# Substitutions in a minibinder against PqqD

The target was the pyrroloquinoline quinone biosynthesis peptide chaperone PqqD from Comamonadaceae.

Target sequence: MSPPETAFPDLTETPALPRLSRRLRLQYEPAQGRWVLLYPEGMVQLNDSAAEILRRCDGRHTVADIVGELEALFDTRGIATQVQSLIDEGTRRGWLD

Starting binder sequence: SNFLSENYDMLKVMRFVWRSARKIAKKYGLSEKEEEELAKEILKMVEEKGLDYAKEFVESLLN

Folding the sequences together gives this model.
């Protein structure tokens, strides 16, 4: 469980161009073959879907951009709700701004 | 919920679901609406009974 970082002026809005908080780092761990999210007091292993979404949260993609790229990459559809939910929750927890 | 580290991998599951529905729809001549309903049923199987069960179901329809 990552400790929350609160964006006190606006706690509920998802930004138009979500960006991983500067206090967090995405790092690929070759020995485990997966991405991890590093924060000041620990780390969390990411499932592949979370990693693909968060890697695209760079302040230059809208949610729609992320959905479109991942639907094409994974040859799938109907993921918009789940992608939006992950980004909304990440924003609420202070992982994205 | 801690969706970042959960066993459920949404992109892989959705890929399996829609690819499976498409293959079955091609084999049996299903309409687009029937394909969507099948995808919903396959997803429900994954959520309720697990990915391995849904794979066996899909395989039984394809072979």
């Amino acid at each position: 469980m990552s400790p929350p970082e609160t964006a006190f002026p606006d706690l509920t809005e998802t930004p138009a161009l979500p960006r991983l908080s500067r206090r967090l780092r995405l790092q690929y761990e070759p020995a485990q073959g997966r991405w991890v999210l590093l924060y000041p007091e620990g780390m969390v292993q990411l499932n592949d879907s979370a990693a693909e979404i968060l890697r695209r949260c760079d302040g230059r993609h809208t949610v729609a951009d992320i959905v479109g790229e991942l639907e094409a990459l994974f040859d799938t559809r109907g993921i918009a709700t789940q992608v939006q939910s992950l980004i909304d929750e990440g924003t609420r927890r202070g992982w994205l701004d | 919920s801690n969706f970042l580290s959960e066993n459920y991998d949404m992109l892989k599951v959705m890929r399996f679901v829609w690819r499976s529905a498409r293959k079955i729809a091609k084999k049996y001549g299903l309409s687009e609406k029937e394909e969507e309903e099948l995808a919903k049923e396959i997803l429900k199987m994954v959520e309720e009974k697990g990915l391995d069960y849904a794979k066996e179901f899909v395989e039984s329809l394809l072979n």

All structures and outcomes described here came from prediction, and none was measured.

## L11->N

The first candidate, L11->N, was predicted to bind far worse than the starting design. In the binder's first helix, L11 had rested against target S49, E52, L70, F74 and I79. Asparagine is polar and probably a poor partner for this largely hydrophobic patch, although no reliable pose was obtained to show its contacts. The starting design remained the incumbent, the best design so far.

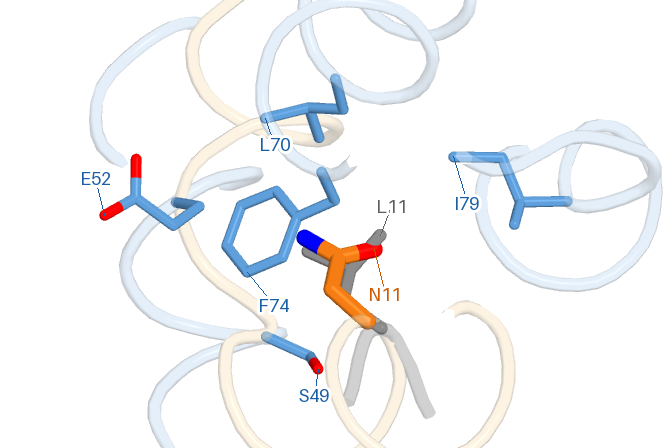
L11->N overlaid on the earlier pose, with the old side chain in gray, the new one in orange and target S49, E52, L70, F74 and I79 in blue. Dashes in these pictures mark polar contacts in a single prediction; the text counts only contacts that most of the models share.

## E6->R

E6->R left the prediction essentially unchanged and was not kept. In the binder's N-terminal loop, glutamate and arginine alike only grazed target N47, which may explain why reversing the charge mattered so little.

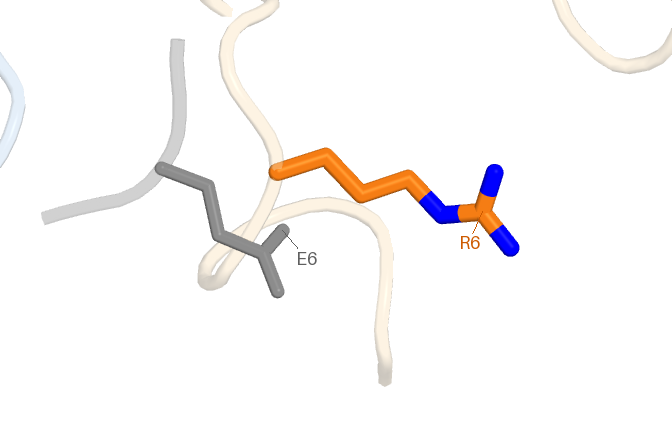
E6->R, with no target residue near enough to be drawn.

## F3->T

The calculation was indifferent to F3->T, and the incumbent stood. Binder loop residue F3 had lain against target L86 and E89 and hydrogen-bonded through its backbone to N47. Threonine made no persistent contact, and binder L4 lost its packing against target L46. These losses left the neutral outcome unexplained.

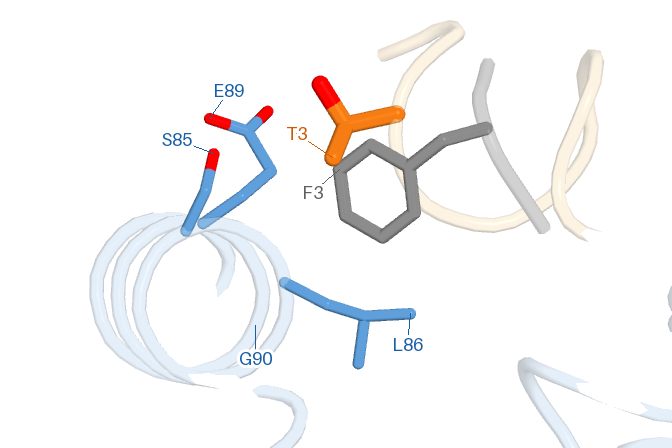
F3->T beside target S85, L86, E89 and G90.

## R15->W

R15->W was strongly disfavored by the calculation and was discarded. From the binder's first helix, R15 had packed against target F74 and formed a backbone hydrogen bond to T76. The candidate could not be placed with confidence, but a rigid, bulky indole may have fitted poorly where flexible arginine had lain.

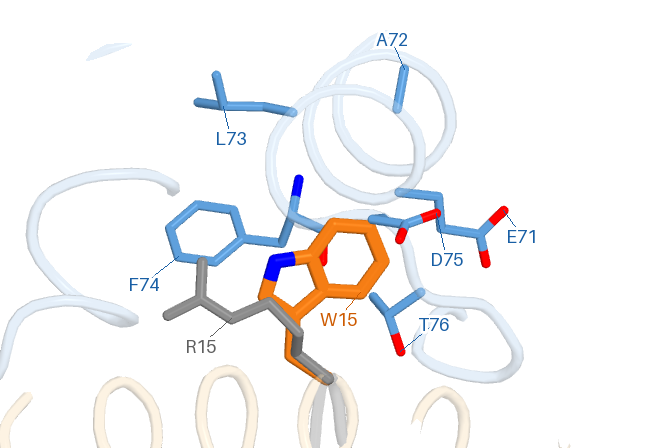
R15->W overlaid on the earlier pose, near target L73, F74, D75 and T76.

## R15->M

With R15->M, predicted binding was also far worse, so arginine stayed. Again there was no trustworthy pose in which to check the contacts with target F74 and T76. Since methionine is flexible, rigidity could not explain both results. Both replacements removed a positive charge near target D75, a possible common cause.

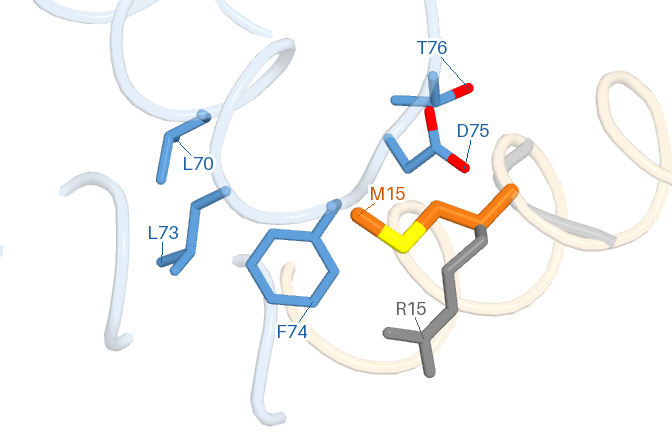
R15->M overlaid on the earlier pose, near target L70, L73, F74, D75 and T76.

## M14->Y

M14->Y was favored by the calculation, and this candidate became the incumbent. In the binder's first helix, methionine had touched target I79 and made a backbone hydrogen bond to T76. Tyrosine kept both interactions and extended the packing to target T76, G78 and Q82, while binder M10 gained contact with target S49. The broad ring probably covered this junction of loop and helix more fully.

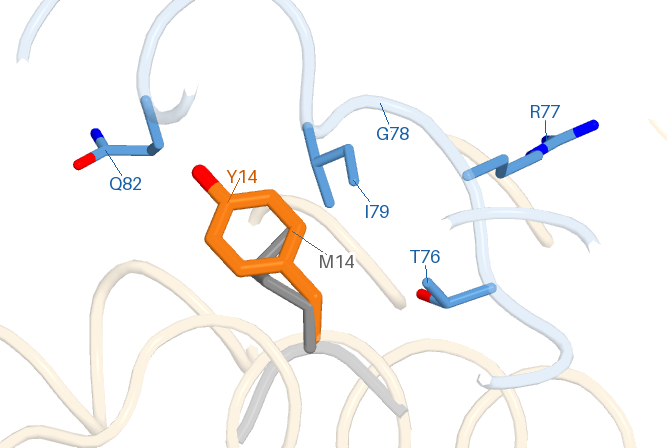
M14->Y beside target T76, R77, G78, I79 and Q82.

## L11->F

The L11->F candidate was predicted to bind much worse than the incumbent and was dropped. Phenylalanine retained most of leucine's partners, lost target E52 and reached I53 and V83. Binder Y14 gained a hydrogen bond to target Q82, but binder M10 lost contact with target I79. The ring may have disturbed neighboring packing at a site better shaped for leucine.

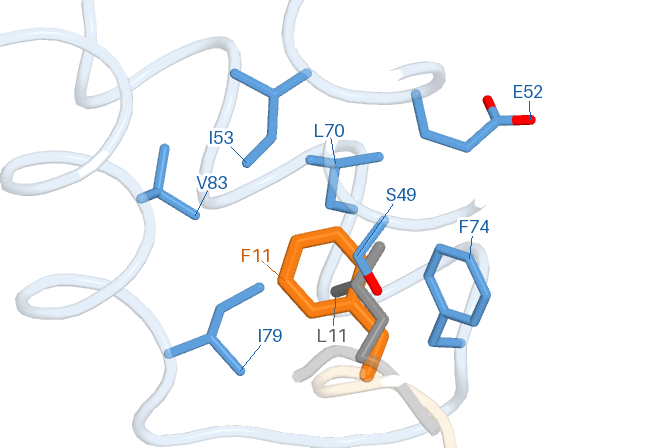
L11->F among target S49, E52, I53, L70, F74, I79 and V83.

## M10->F

M10->F was predicted to bind better and was carried forward. At this position in the binder's first helix, phenylalanine preserved the backbone hydrogen bond to target S49 and the packing against S49, I79 and Q82, while adding I53 and V83. Elsewhere, binder L4 gained contact with target L86, and binder D9 lost a hydrogen bond to the backbone of target D48. The ring plausibly filled the hydrophobic space between the target helices better than methionine.

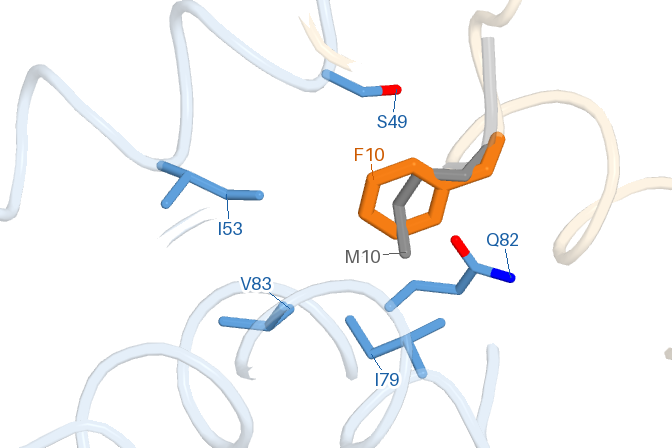
M10->F among target S49, I53, I79, Q82 and V83.

## L4->I

L4->I made no appreciable difference to the prediction, so leucine was retained. In the binder's loop it had contacted target L46, L54, L86 and W95, whereas isoleucine touched only V44. Leucine's hydrophobic contacts therefore seemed dispensable, although the structures did not show why.

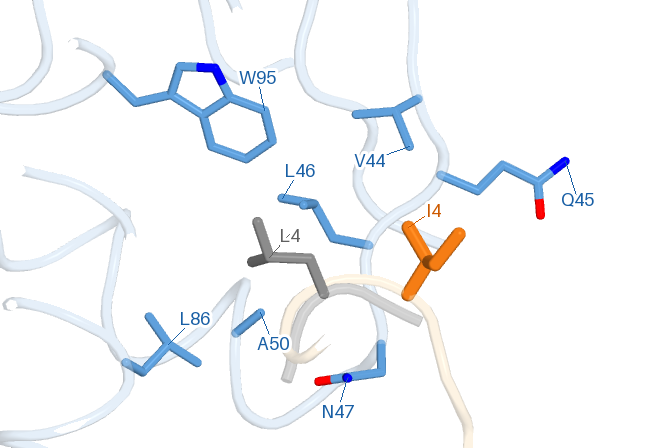
L4->I near target V44, L46, L86 and W95.

## W18->D/R22->H

The calculation strongly disfavored W18->D/R22->H, and neither substitution in the first helix was kept. Binder W18 had lain against target R77 and hydrogen-bonded to its backbone. Aspartate kept that bond but traded the R77 packing for contact and a hydrogen bond with T76. Histidine lost the salt bridge from binder R22 to target D75 and found no lasting partner. Lost aromatic surface or a less favorable charge near D75 could have been responsible, but the substitutions were not tested separately.

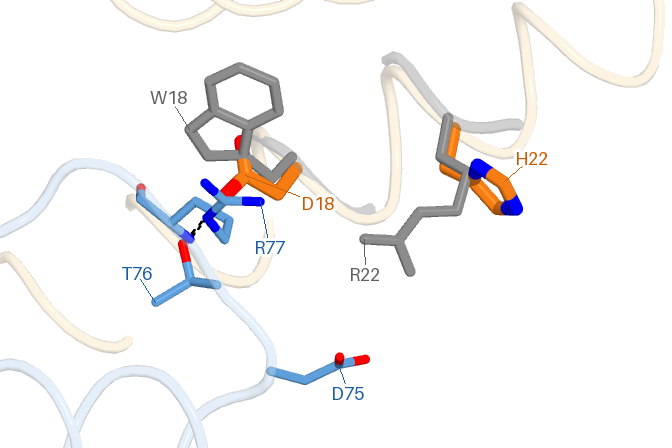
W18->D/R22->H beside target D75, T76 and R77.

## S5->G

S5->G was neither favored nor disfavored, and the incumbent was unchanged. Serine in the binder's loop had only brushed target N47, and glycine made no stable contact, so there was apparently little to lose.

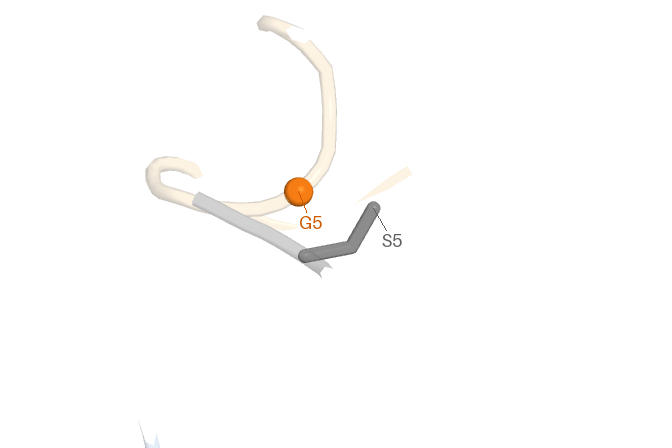
S5->G, with no target residue within drawing range.

## E6->D

Predicted binding stayed about the same with E6->D, and the candidate was set aside. Neither acidic side chain engaged the target steadily from this loop position. Binder D9 lost its packing against target N47 at no evident cost.

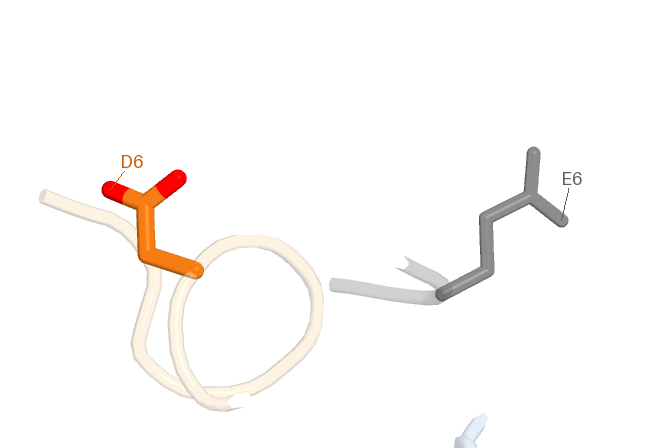
E6->D with the old binder overlaid on the new pose and no target residue close enough to be drawn.

## L4->T/E6->D

L4->T/E6->D was favored by the calculation, and both substitutions entered the incumbent. Threonine exchanged leucine's contacts with target L46, L54, L86 and W95 for V44, while aspartate formed a salt bridge with target R34. Binder N2 and F3 gained backbone hydrogen bonds to target N47, and F3 also reached target A50, suggesting that the loop had settled differently. Because E6->D alone had been neutral, L4->T appeared necessary for the gain, but whether it sufficed was not tested.

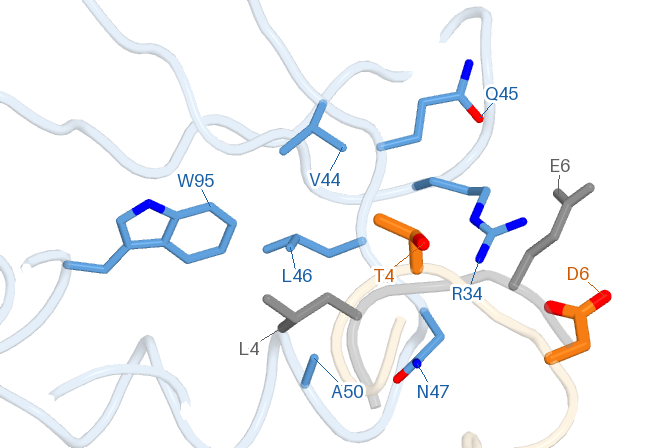
L4->T/E6->D near target R34, V44, L46, N47, A50 and W95.

## D6->L

The D6->L candidate was predicted to bind about as well as the incumbent and was not adopted. Leucine gave up the salt bridge with target R34 for packing against E89, R93 and W95 and a backbone hydrogen bond to N47. Binder N2 and F3 lost their own bonds to N47. Gains and losses may have balanced in an alternative loop arrangement.

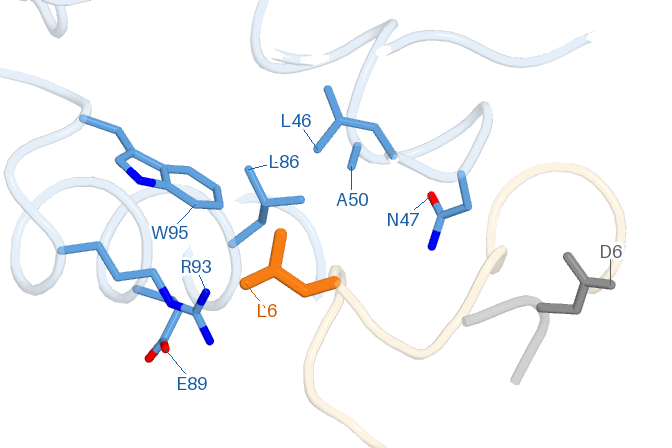
D6->L with the old binder overlaid on the new pose, near target N47, E89, R93 and W95.

## Y8->F

Y8->F proved neutral in the calculation, and tyrosine stayed. Either ring at this binder loop position only skimmed target N47 and S49, so the hydroxyl seemed unimportant. A salt bridge appeared between binder R22 and target D75 without a net benefit.

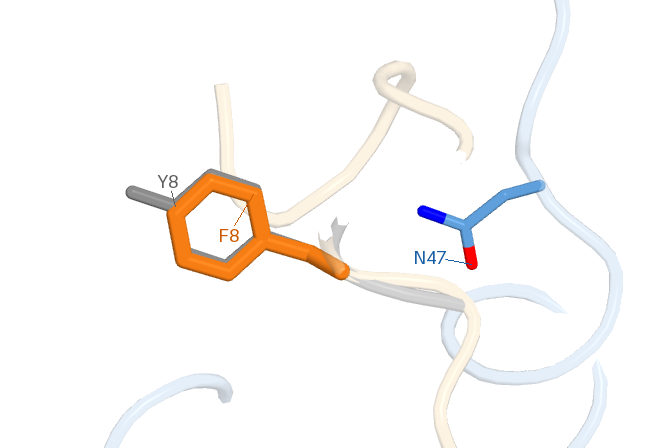
Y8->F beside target N47.

## Y8->S

For Y8->S, the prediction was much worse binding, and the candidate was rejected. Serine, like tyrosine, hardly met target N47, yet binder Y14 lost its packing against target T76, as did binder R15 against target F74. Direct contacts at position 8 did not explain the drop. Given that phenylalanine was tolerated, an aromatic ring may have supported the binder's own structure where the loop joins the helix.

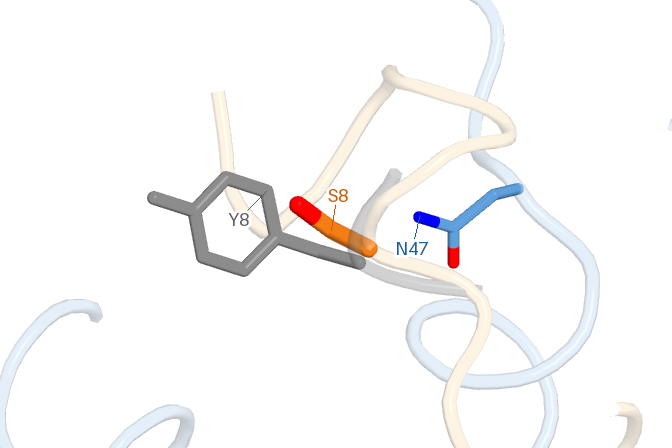
Y8->S beside target N47.

## F10->M

The reversion F10->M was heavily disfavored by the calculation, leaving phenylalanine in place. Methionine kept the backbone hydrogen bond to target S49 and still touched I79, Q82 and V83, but no longer packed against S49 or I53. Binder F3 also lost a hydrogen bond to target N47, and binder D9 and Y14 lost packing against target D48 and T76, respectively. The ring thus appeared to help seat the wider interface.

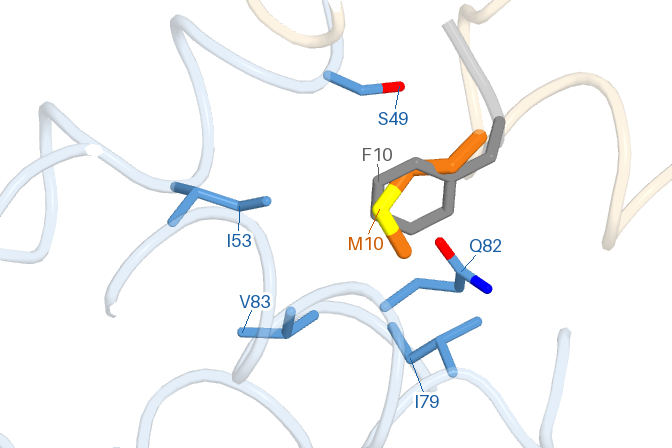
F10->M among target S49, I53, I79, Q82 and V83.

## L11->M

L11->M was predicted to bind far worse and was not retained. Methionine preserved leucine's contacts except that with target E52. Binder R15 gained a backbone hydrogen bond to target T76, while binder Y14 stopped packing against that residue. Taken with asparagine and phenylalanine, this suggested that the site required leucine's branched shape as well as its hydrophobicity.

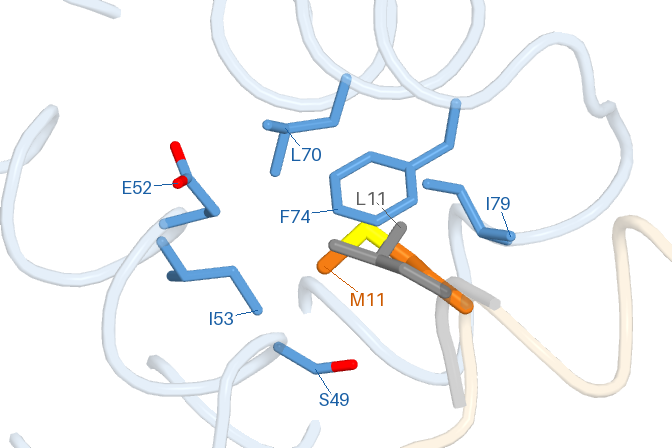
L11->M among target S49, E52, I53, L70, F74 and I79.

## The design carrying L4->T/E6->D/M10->F/M14->Y

The best design overall combined L4->T/E6->D/M10->F/M14->Y. It was predicted to bind far better than the starting design, and its interface was modelled with confidence.

Final binder sequence: SNFTSDNYDFLKVYRFVWRSARKIAKKYGLSEKEEEELAKEILKMVEEKGLDYAKEFVESLLN

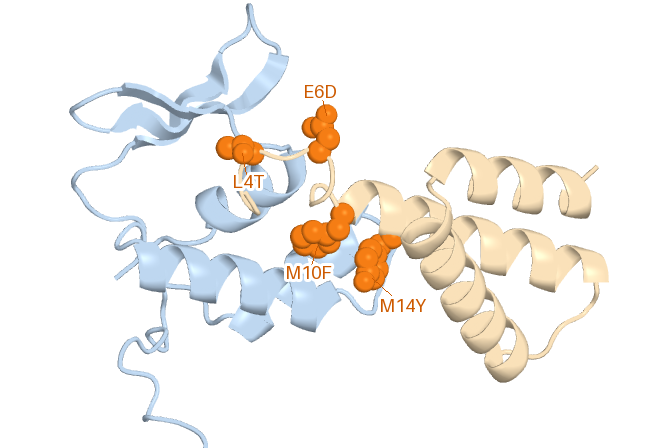
The final complex, with the target in pale blue, the binder in pale orange and the side chains that differ from the start as orange spheres.

The predictions favored a closely fitted hydrophobic center on the binder's first helix. Position 10 preferred phenylalanine, reaching target I53 and V83; position 11 preferred leucine, against target L70, F74 and I79; and position 14 preferred tyrosine, spread over target T76, G78, I79 and Q82. Backbone hydrogen bonds to target S49 and T76 accompanied this packing.

Around that center, the calculation favored keeping binder R15 against target F74, and binder W18 and R22, tested only together, near target R77 and D75. It also favored an aromatic residue at binder position 8 despite little direct contact. Binder positions 3 to 6 were more permissive, with T4 and D6 together preferred in a loop whose backbone bonded to target N47.

The changes to avoid, according to the predictions, were serine at binder position 8, methionine at 10, polar, aromatic or unbranched replacements for L11, uncharged hydrophobic replacements for R15, and the pair W18->D/R22->H.